# Editing a nanobody against a Nocardia enoyl-CoA hydratase-related protein

The target is an enoyl-CoA hydratase-related protein from Nocardia.

Target sequence: MSNNDSAVPAAEPTATRFTAVQDGKVLRITITNPKRKNAIDYDTMVALGDTFRSAAEDRAVRAIVLTGEGGDFCTGADLSASADEARRGITSDMVMDAANRLVRAIVDAPVPVIARIRGAAAGVGVGIALAAAQGYAREDSDM

Starting nanobody, numbered sequentially along its chain: QVQLQESGGGLVQPGGSLRLSCAASGTVTVIYEMGWYRQAPGKERELVASILSSGSANYAESVEGRFTISRDNVKNTLYLQMNSLKPEDTAMYYCRDFVTRSWGQGTQVTVSS

Computed backbone of the complex, before any changes:
């Protein structure tokens, strides 16, 4: 327990794999794990969900554009992270909860979320794409 | 990859002021959301204030009106101006990048006579 307090700042070596950049009234979110076709781990799912929830309260944001870096959108949970997540006490139920909370945050967004989909989408990546497709035109969707 | 470095903590008398700084390095993009947390001995780490790249800020009830969060988007630097400090503000203060979930190493604030 005492070691955990001193190790918490150093234990965040698992960086999230997305960027969020405000460009005028548009928040541009890019998933940045192209070598794994933009699969997302637990930390990325949580932080993405939180970013959408913060953006929902941000009057400076009028639209959100969501895409994947490189040639793919998002292939779902990053299974290569599973062993490290388990070592940190992150269960598969927690991963699924984080994925569900992310999808719900996108569904509940009070501004348009425009998913720019290319290449692969699978697993929770399909859920993300569908949550974004709220009756708005999809430009290059091939799901 | 983002590294966060806090500074500005110290010992101050009740009613005094401190200004904390947090420099973010390892990225060229403006970080969308950043914040300050604090952890008093025997307590869980709690959010103090957060701020979006637009400058929109939120505060914990316990610090509203006394603390002001601000940021410099060109330098990717986060600030916390703490006025009217009370003994209950004594804690280790941490900077956080909410996008990367990165933490700084913390800076100690001690409010005591």
């Amino acid at each position: 327990m005492s070691n955990n307090d001193s190790a918490v700042p150093a234990a965040e070596p698992t960086a999230t794999r997305f960027t969020a950049v405000q460009d005028g009234k548009v928040l541009r979110i890019t998933i940045t794990n192209p070598k794994r076709k933009n699969a997302i781990d637990y930390d990325t799912m949580v932080a993405l969900g939180d970013t959408f929830r913060s953006a929902a309260e941000d009057r400076a944001v009028r639209a959100i554009v969501l895409t994947g870096e490189g040639g793919d959108f998002c292939t779902g949970a990053d299974l290569s992270a599973s062993a490290d997540e388990a070592r940190r006490g992150i269960t598969s139920d927690m991963v699924m909860d984080a994925a569900n909370r992310l999808v719900r945050a996108i569904v509940d967004a009070p501004v348009p979320v425009i998913a720019r989909i290319r290449g692969a989408a699978a697993g929770v990546g399909v859920g993300i794409a569908l949550a974004a497709a709220q009756g708005y035109a999809r430009e290059d969707s091939d799901m | 990859q983002v590294q966060l470095q806090e500074s500005g903590g110290g010992l101050v008398q009740p009613g005094g002021s401190l200004r904390l700084s947090c420099a973010a390095s390892g990225t060229v993009t403006v970080i969308y959301e950043m914040g300050w947390y604090r952890q008093a001995p025997g307590k869980e780490r709690e959010l103090v204030a957060s701020i979006l790249s637009s400058g929109s800020a939120n505060y914990a009830e316990s610090v509203e009106g006394r603390f002001t969060i601000s940021r410099d988007n060109v330098k990717n630097t986060l600030y916390l101006q703490m006025n009217s400090l009370k003994p209950e503000d004594t804690a280790m203060y941490y900077c956080r990048d909410f996008v990367t979930r990165s933490w700084g190493q913390g800076t100690q604030v001690t409010v005591s006579s």

All structures and binding outcomes here are computed predictions, not measurements.

Step 1. Y32W+L52F+R101T makes predicted binding stronger and becomes the running best. In CDR1, W32 keeps the tyrosine's contacts with target A20, L27 and T51, loses its hydrogen bond to D58, and adds the helix residues S54 and A55. In CDR2, L52 meets only target D58, whereas F52 also covers S54 and E57. In CDR3, T101 gives up a salt bridge to target D43 and most of the arginine's packing. Elsewhere, binder V99 reaches target A20, and binder S53 loses its hydrogen bond to target Q22. Broader aromatic packing plausibly outweighs the polar losses, though no edit is isolated.

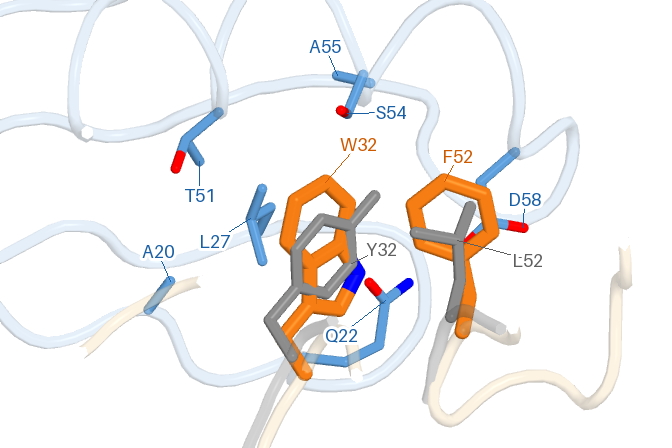
Y32W and L52F are shown with target A20, L27, T51, S54, A55 and D58, with old side chains gray, new ones orange and target residues blue. In every panel, a dashed line is a polar contact in that particular model; the text follows the consensus of the predictions, so the two can differ.

Step 2. With F52Y+S56D, predicted binding is much weaker. Binder F52 lies against target S54, E57 and D58, and binder S56 grazes the two acids. The variant cannot be placed reliably, so its contacts are unknown, but the added carboxylate may repel that acidic pair.

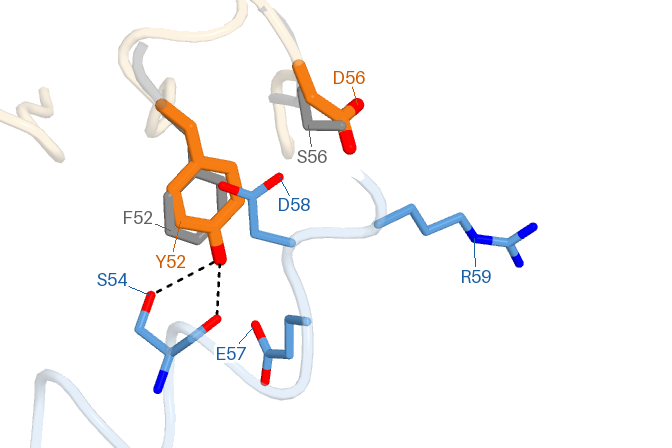
F52Y and S56D are shown beside target S54, E57, D58 and R59.

Step 3. W32F+F52L greatly weakens predicted binding. Both edits shrink side chains that rest on the target helix around S54, and no dependable complex emerges. Reduced nonpolar coverage is a likely cause.

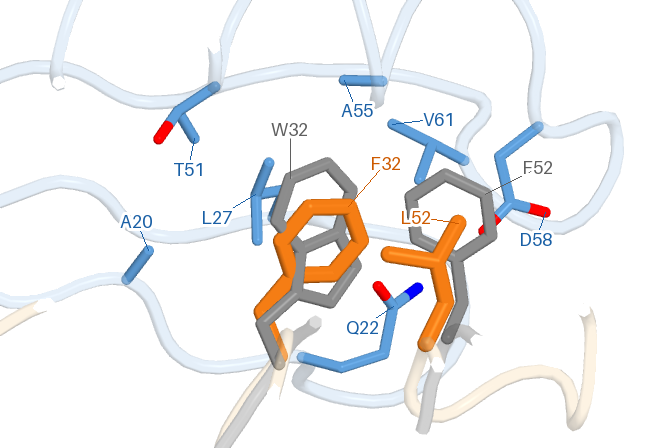
W32F and F52L appear with target A20, L27, T51, A55 and D58.

Step 4. Predicted binding is stronger with I31L+T100S, and both edits are carried forward. Binder position 31 has no steady target contact before or after. Binder T100 brushes target A15 and T16, S100 brushes only T16, and binder V99 loses contact with target A20. These contacts do not explain the gain.

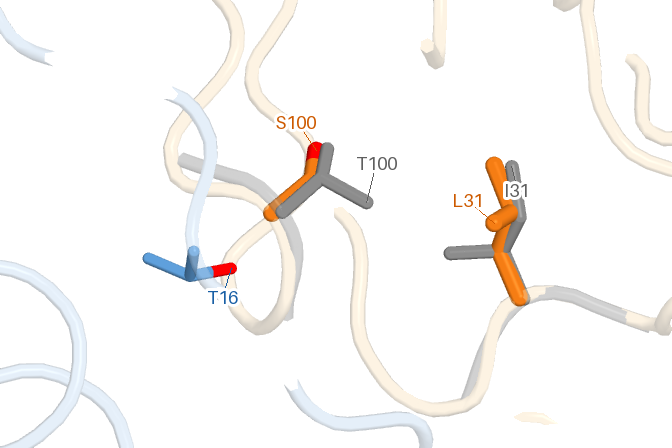
T100S and I31L are shown with target T16.

Step 5. W32F+S100Y+T101Q leaves predicted binding far weaker. In the running best, W32 spans target A20, L27 and the helix, while S100 and T101 sit by target T16. The variant's placement is uncertain. A smaller ring at 32 or extra bulk in CDR3 could be responsible.

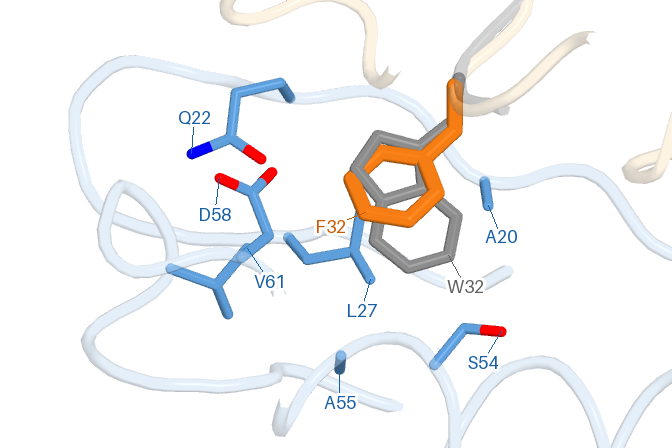
W32F, laid onto the earlier design's pose, is shown with target A20, L27, S54 and A55.

Step 6. For S53N+S54G+S56K, predicted binding is much weaker. Binder S54 hydrogen-bonds to target D58, while its neighbours S53 and S56 lightly touch target Q22 and the acidic pair, respectively. Glycine removes the hydroxyl and may loosen CDR2, but there is no reliable structure to confirm this.

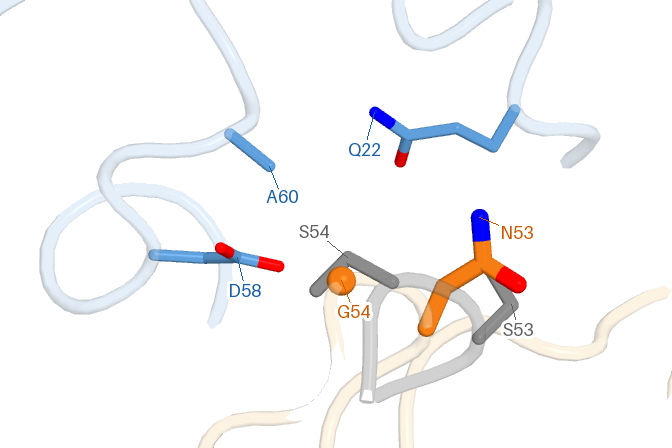
S54G and S53N appear beside target Q22, D58 and A60.

Step 7. M34L+N58K strengthens predicted binding and gives the new running best. Binder N58 only skims target E57, whereas K58 lies against it and forms a salt bridge. A long, positive side chain suits this acidic site and probably helps. Binder position 34 makes no steady target contact in either form, although an indirect contribution remains possible.

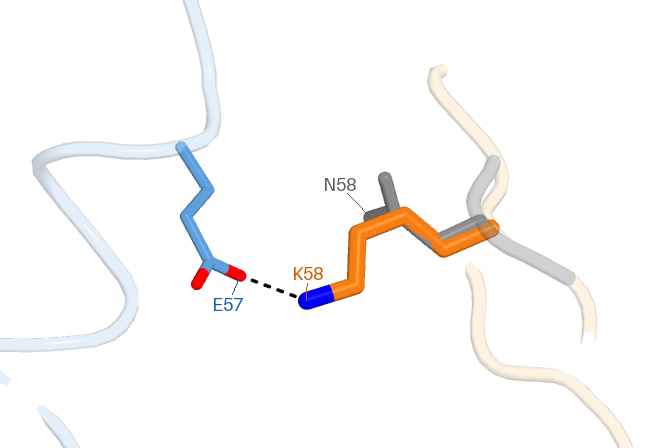
N58K is shown with target E57.

Step 8. Predicted binding becomes far weaker with W32S+K58N+T101G. The edits remove the large ring on the target helix, the charge paired with target E57, and the side chain against target T16. No trustworthy arrangement is found, and any of these losses could contribute.

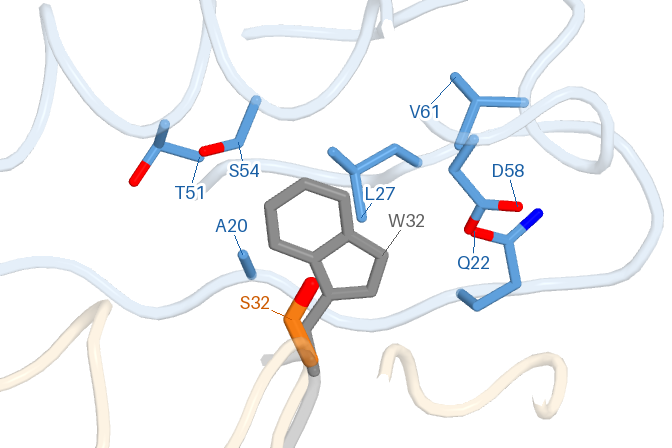
W32S, overlaid on the earlier design's pose, appears with target A20, L27, T51 and S54.

Step 9. S53D+S100Y gives much weaker predicted binding. The original serines make only glancing contact, S53 with target Q22 and S100 with target A15 and T16, and the new contacts cannot be established. Negative charge in a loop facing target acids may be unfavorable, as may bulk at 100.

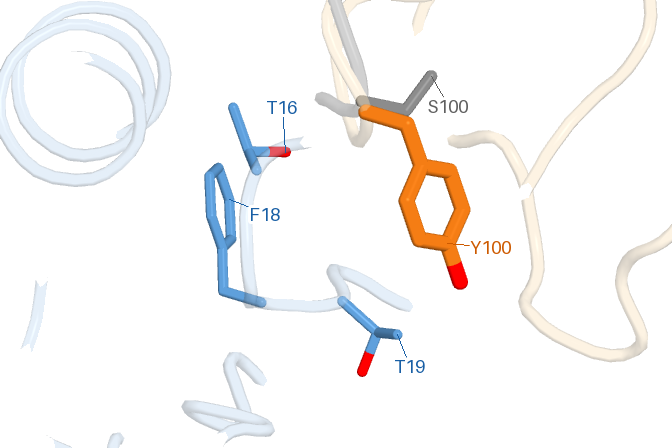
S100Y, placed on the earlier design's pose, is shown with target T16, F18 and T19.

Step 10. After F52S+S54D, predicted binding is far weaker. The binder loses the ring covering target S54, E57 and D58, and its hydrogen-bonding partner for D58 becomes an acid. The complex is poorly defined, but lost packing and charge repulsion are both reasonable explanations.

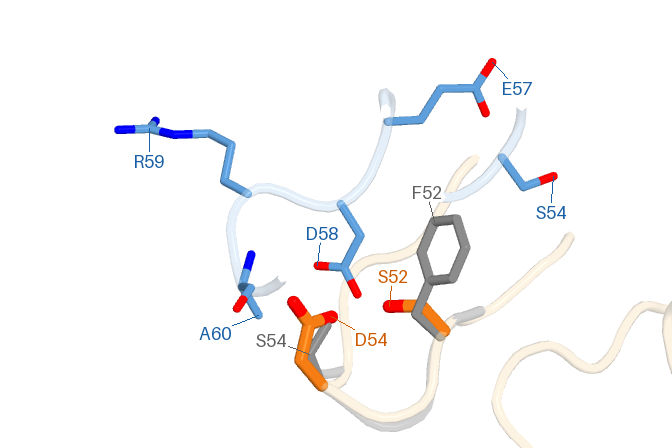
F52S and S54D, laid onto the earlier design's pose, appear with target S54, E57 and D58.

Step 11. W32M+K58H+T101H sharply weakens predicted binding. Methionine lacks the broad face that W32 presents to target A20, L27 and the helix. Histidine, being mostly neutral, is probably a poor substitute for lysine beside target E57. Without a credible placement, the effect of binder H101 near target T16 is unclear.

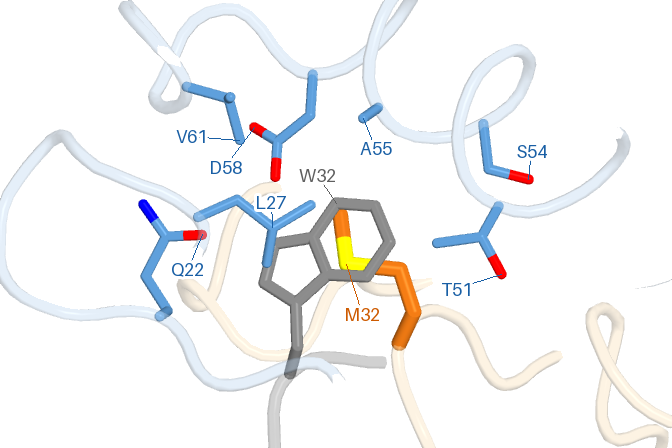
W32M is shown with target L27, T51, S54 and A55.

Step 12. With F52Y+K58R, predicted binding is weaker. Binder Y52 gains hydrogen bonds to the backbone and side chain of target S54 and still rests on S54 and D58, but no longer on E57. Binder R58 keeps the salt bridge to target E57 without the lysine's packing. Close contact with E57 may therefore matter more than added hydrogen bonds.

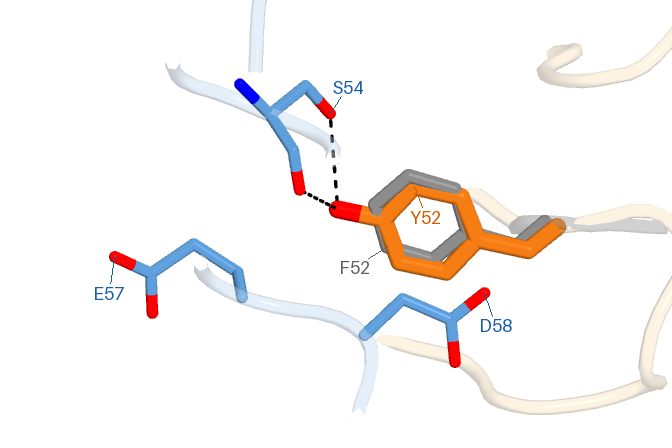
F52Y appears beside target S54, E57 and D58.

Step 13. Predicted binding is much weaker for S56N+V99I+S100L. Binder N56 turns a light touch into a hydrogen bond with target D58. Binder I99 keeps the valine's backbone hydrogen bond to target T16 and contacts with F18 and T19, and adds A20, while binder L100 only brushes T16. The nanobody shifts, and its W32 reaches target V61. The added contacts do not explain the loss; larger CDR3 side chains may disturb the overall fit.

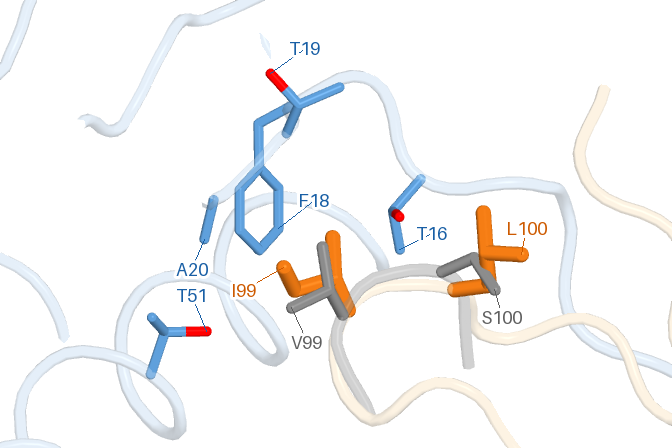
V99I and S100L are shown with target T16, F18, T19, A20 and T51.

Step 14. S56W+S100E makes predicted binding far weaker. Both serines sit at the interface rim, S56 by target E57 and D58, and S100 by target A15 and T16. The variant has no well-defined binding position, perhaps because these sites accommodate large side chains poorly.

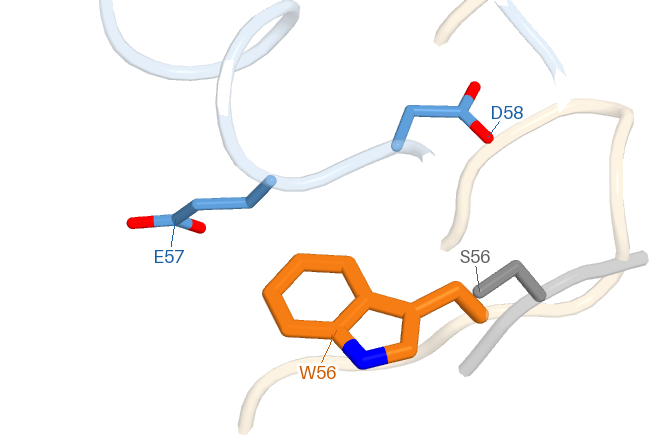
S56W is shown beside target E57 and D58.

Step 15. T29S+S54D results in much weaker predicted binding. Binder T29, which rests on target V21, loses a methyl group, and an aspartate again replaces the serine bonded to target D58. The new contacts are uncertain. Repulsion would fit step 10 too, but neither step tests S54D alone.

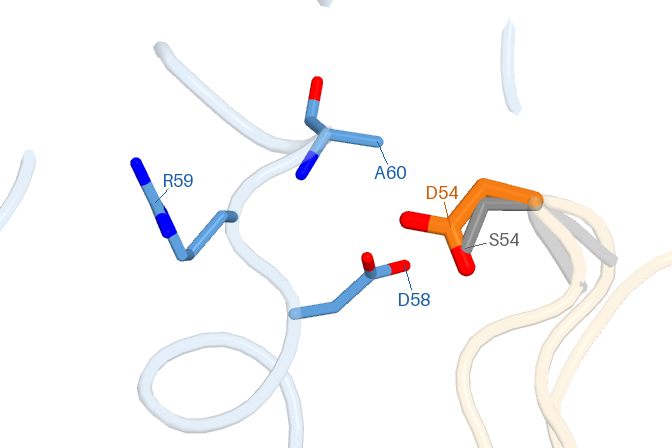
S54D, overlaid on the earlier design's pose, appears with target D58, R59 and A60.

Step 16. With V99M+S100H, predicted binding is far weaker. Binder M99 retains the backbone hydrogen bond to target T16 and contact with F18 but trades T19 for A20, while binder H100 only grazes T16. The nanobody shifts, gaining hydrogen bonds from W32 to target D58 and the A20 backbone, and from S53 to target Q22. Binder E33 loses its hydrogen bond to target S54. As in step 13, CDR3 bulk may displace a better arrangement.

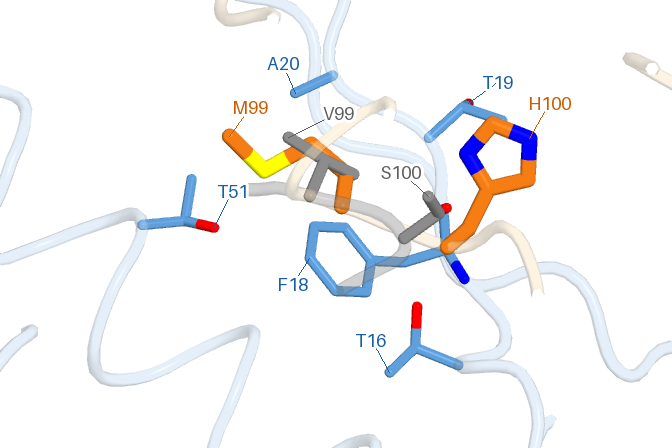
V99M and S100H are shown with target T16, F18, T19, A20 and T51.

The best design overall comes from step 7. It carries I31L+Y32W+M34L+L52F+N58K+T100S+R101T, and its predicted binding is far stronger than the starting nanobody's, with a confidently modelled interface.

Final sequence: QVQLQESGGGLVQPGGSLRLSCAASGTVTVLWELGWYRQAPGKERELVASIFSSGSAKYAESVEGRFTISRDNVKNTLYLQMNSLKPEDTAMYYCRDFVSTSWGQGTQVTVSS

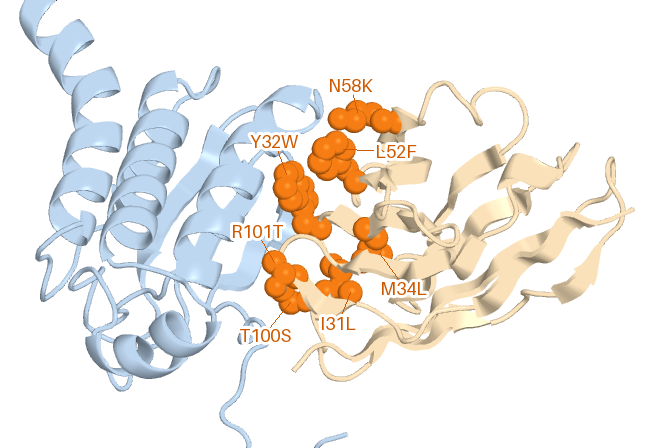
The final complex is shown with the target pale blue, the binder pale orange and side chains that differ from the start as orange spheres.

Because every step combines edits, preferences at single positions are inferences. The predictions favor an aromatic core: binder W32 across target A20, L27, T51, S54 and A55, and binder F52 against target S54, E57 and D58. The target's acidic pair suits a lysine at binder 58 for E57 and a serine at binder 54 for D58. Around these, binder T29 meets target V21, binder E33 hydrogen-bonds to target S54, and compact V99 and T101 in CDR3 hold target T16, with V99 also covering F18 and T19.

The predictions disfavor smaller side chains at binder 32 and 52, acids in CDR2, and extra bulk at binder 56, 99 and 100, even where it adds contacts.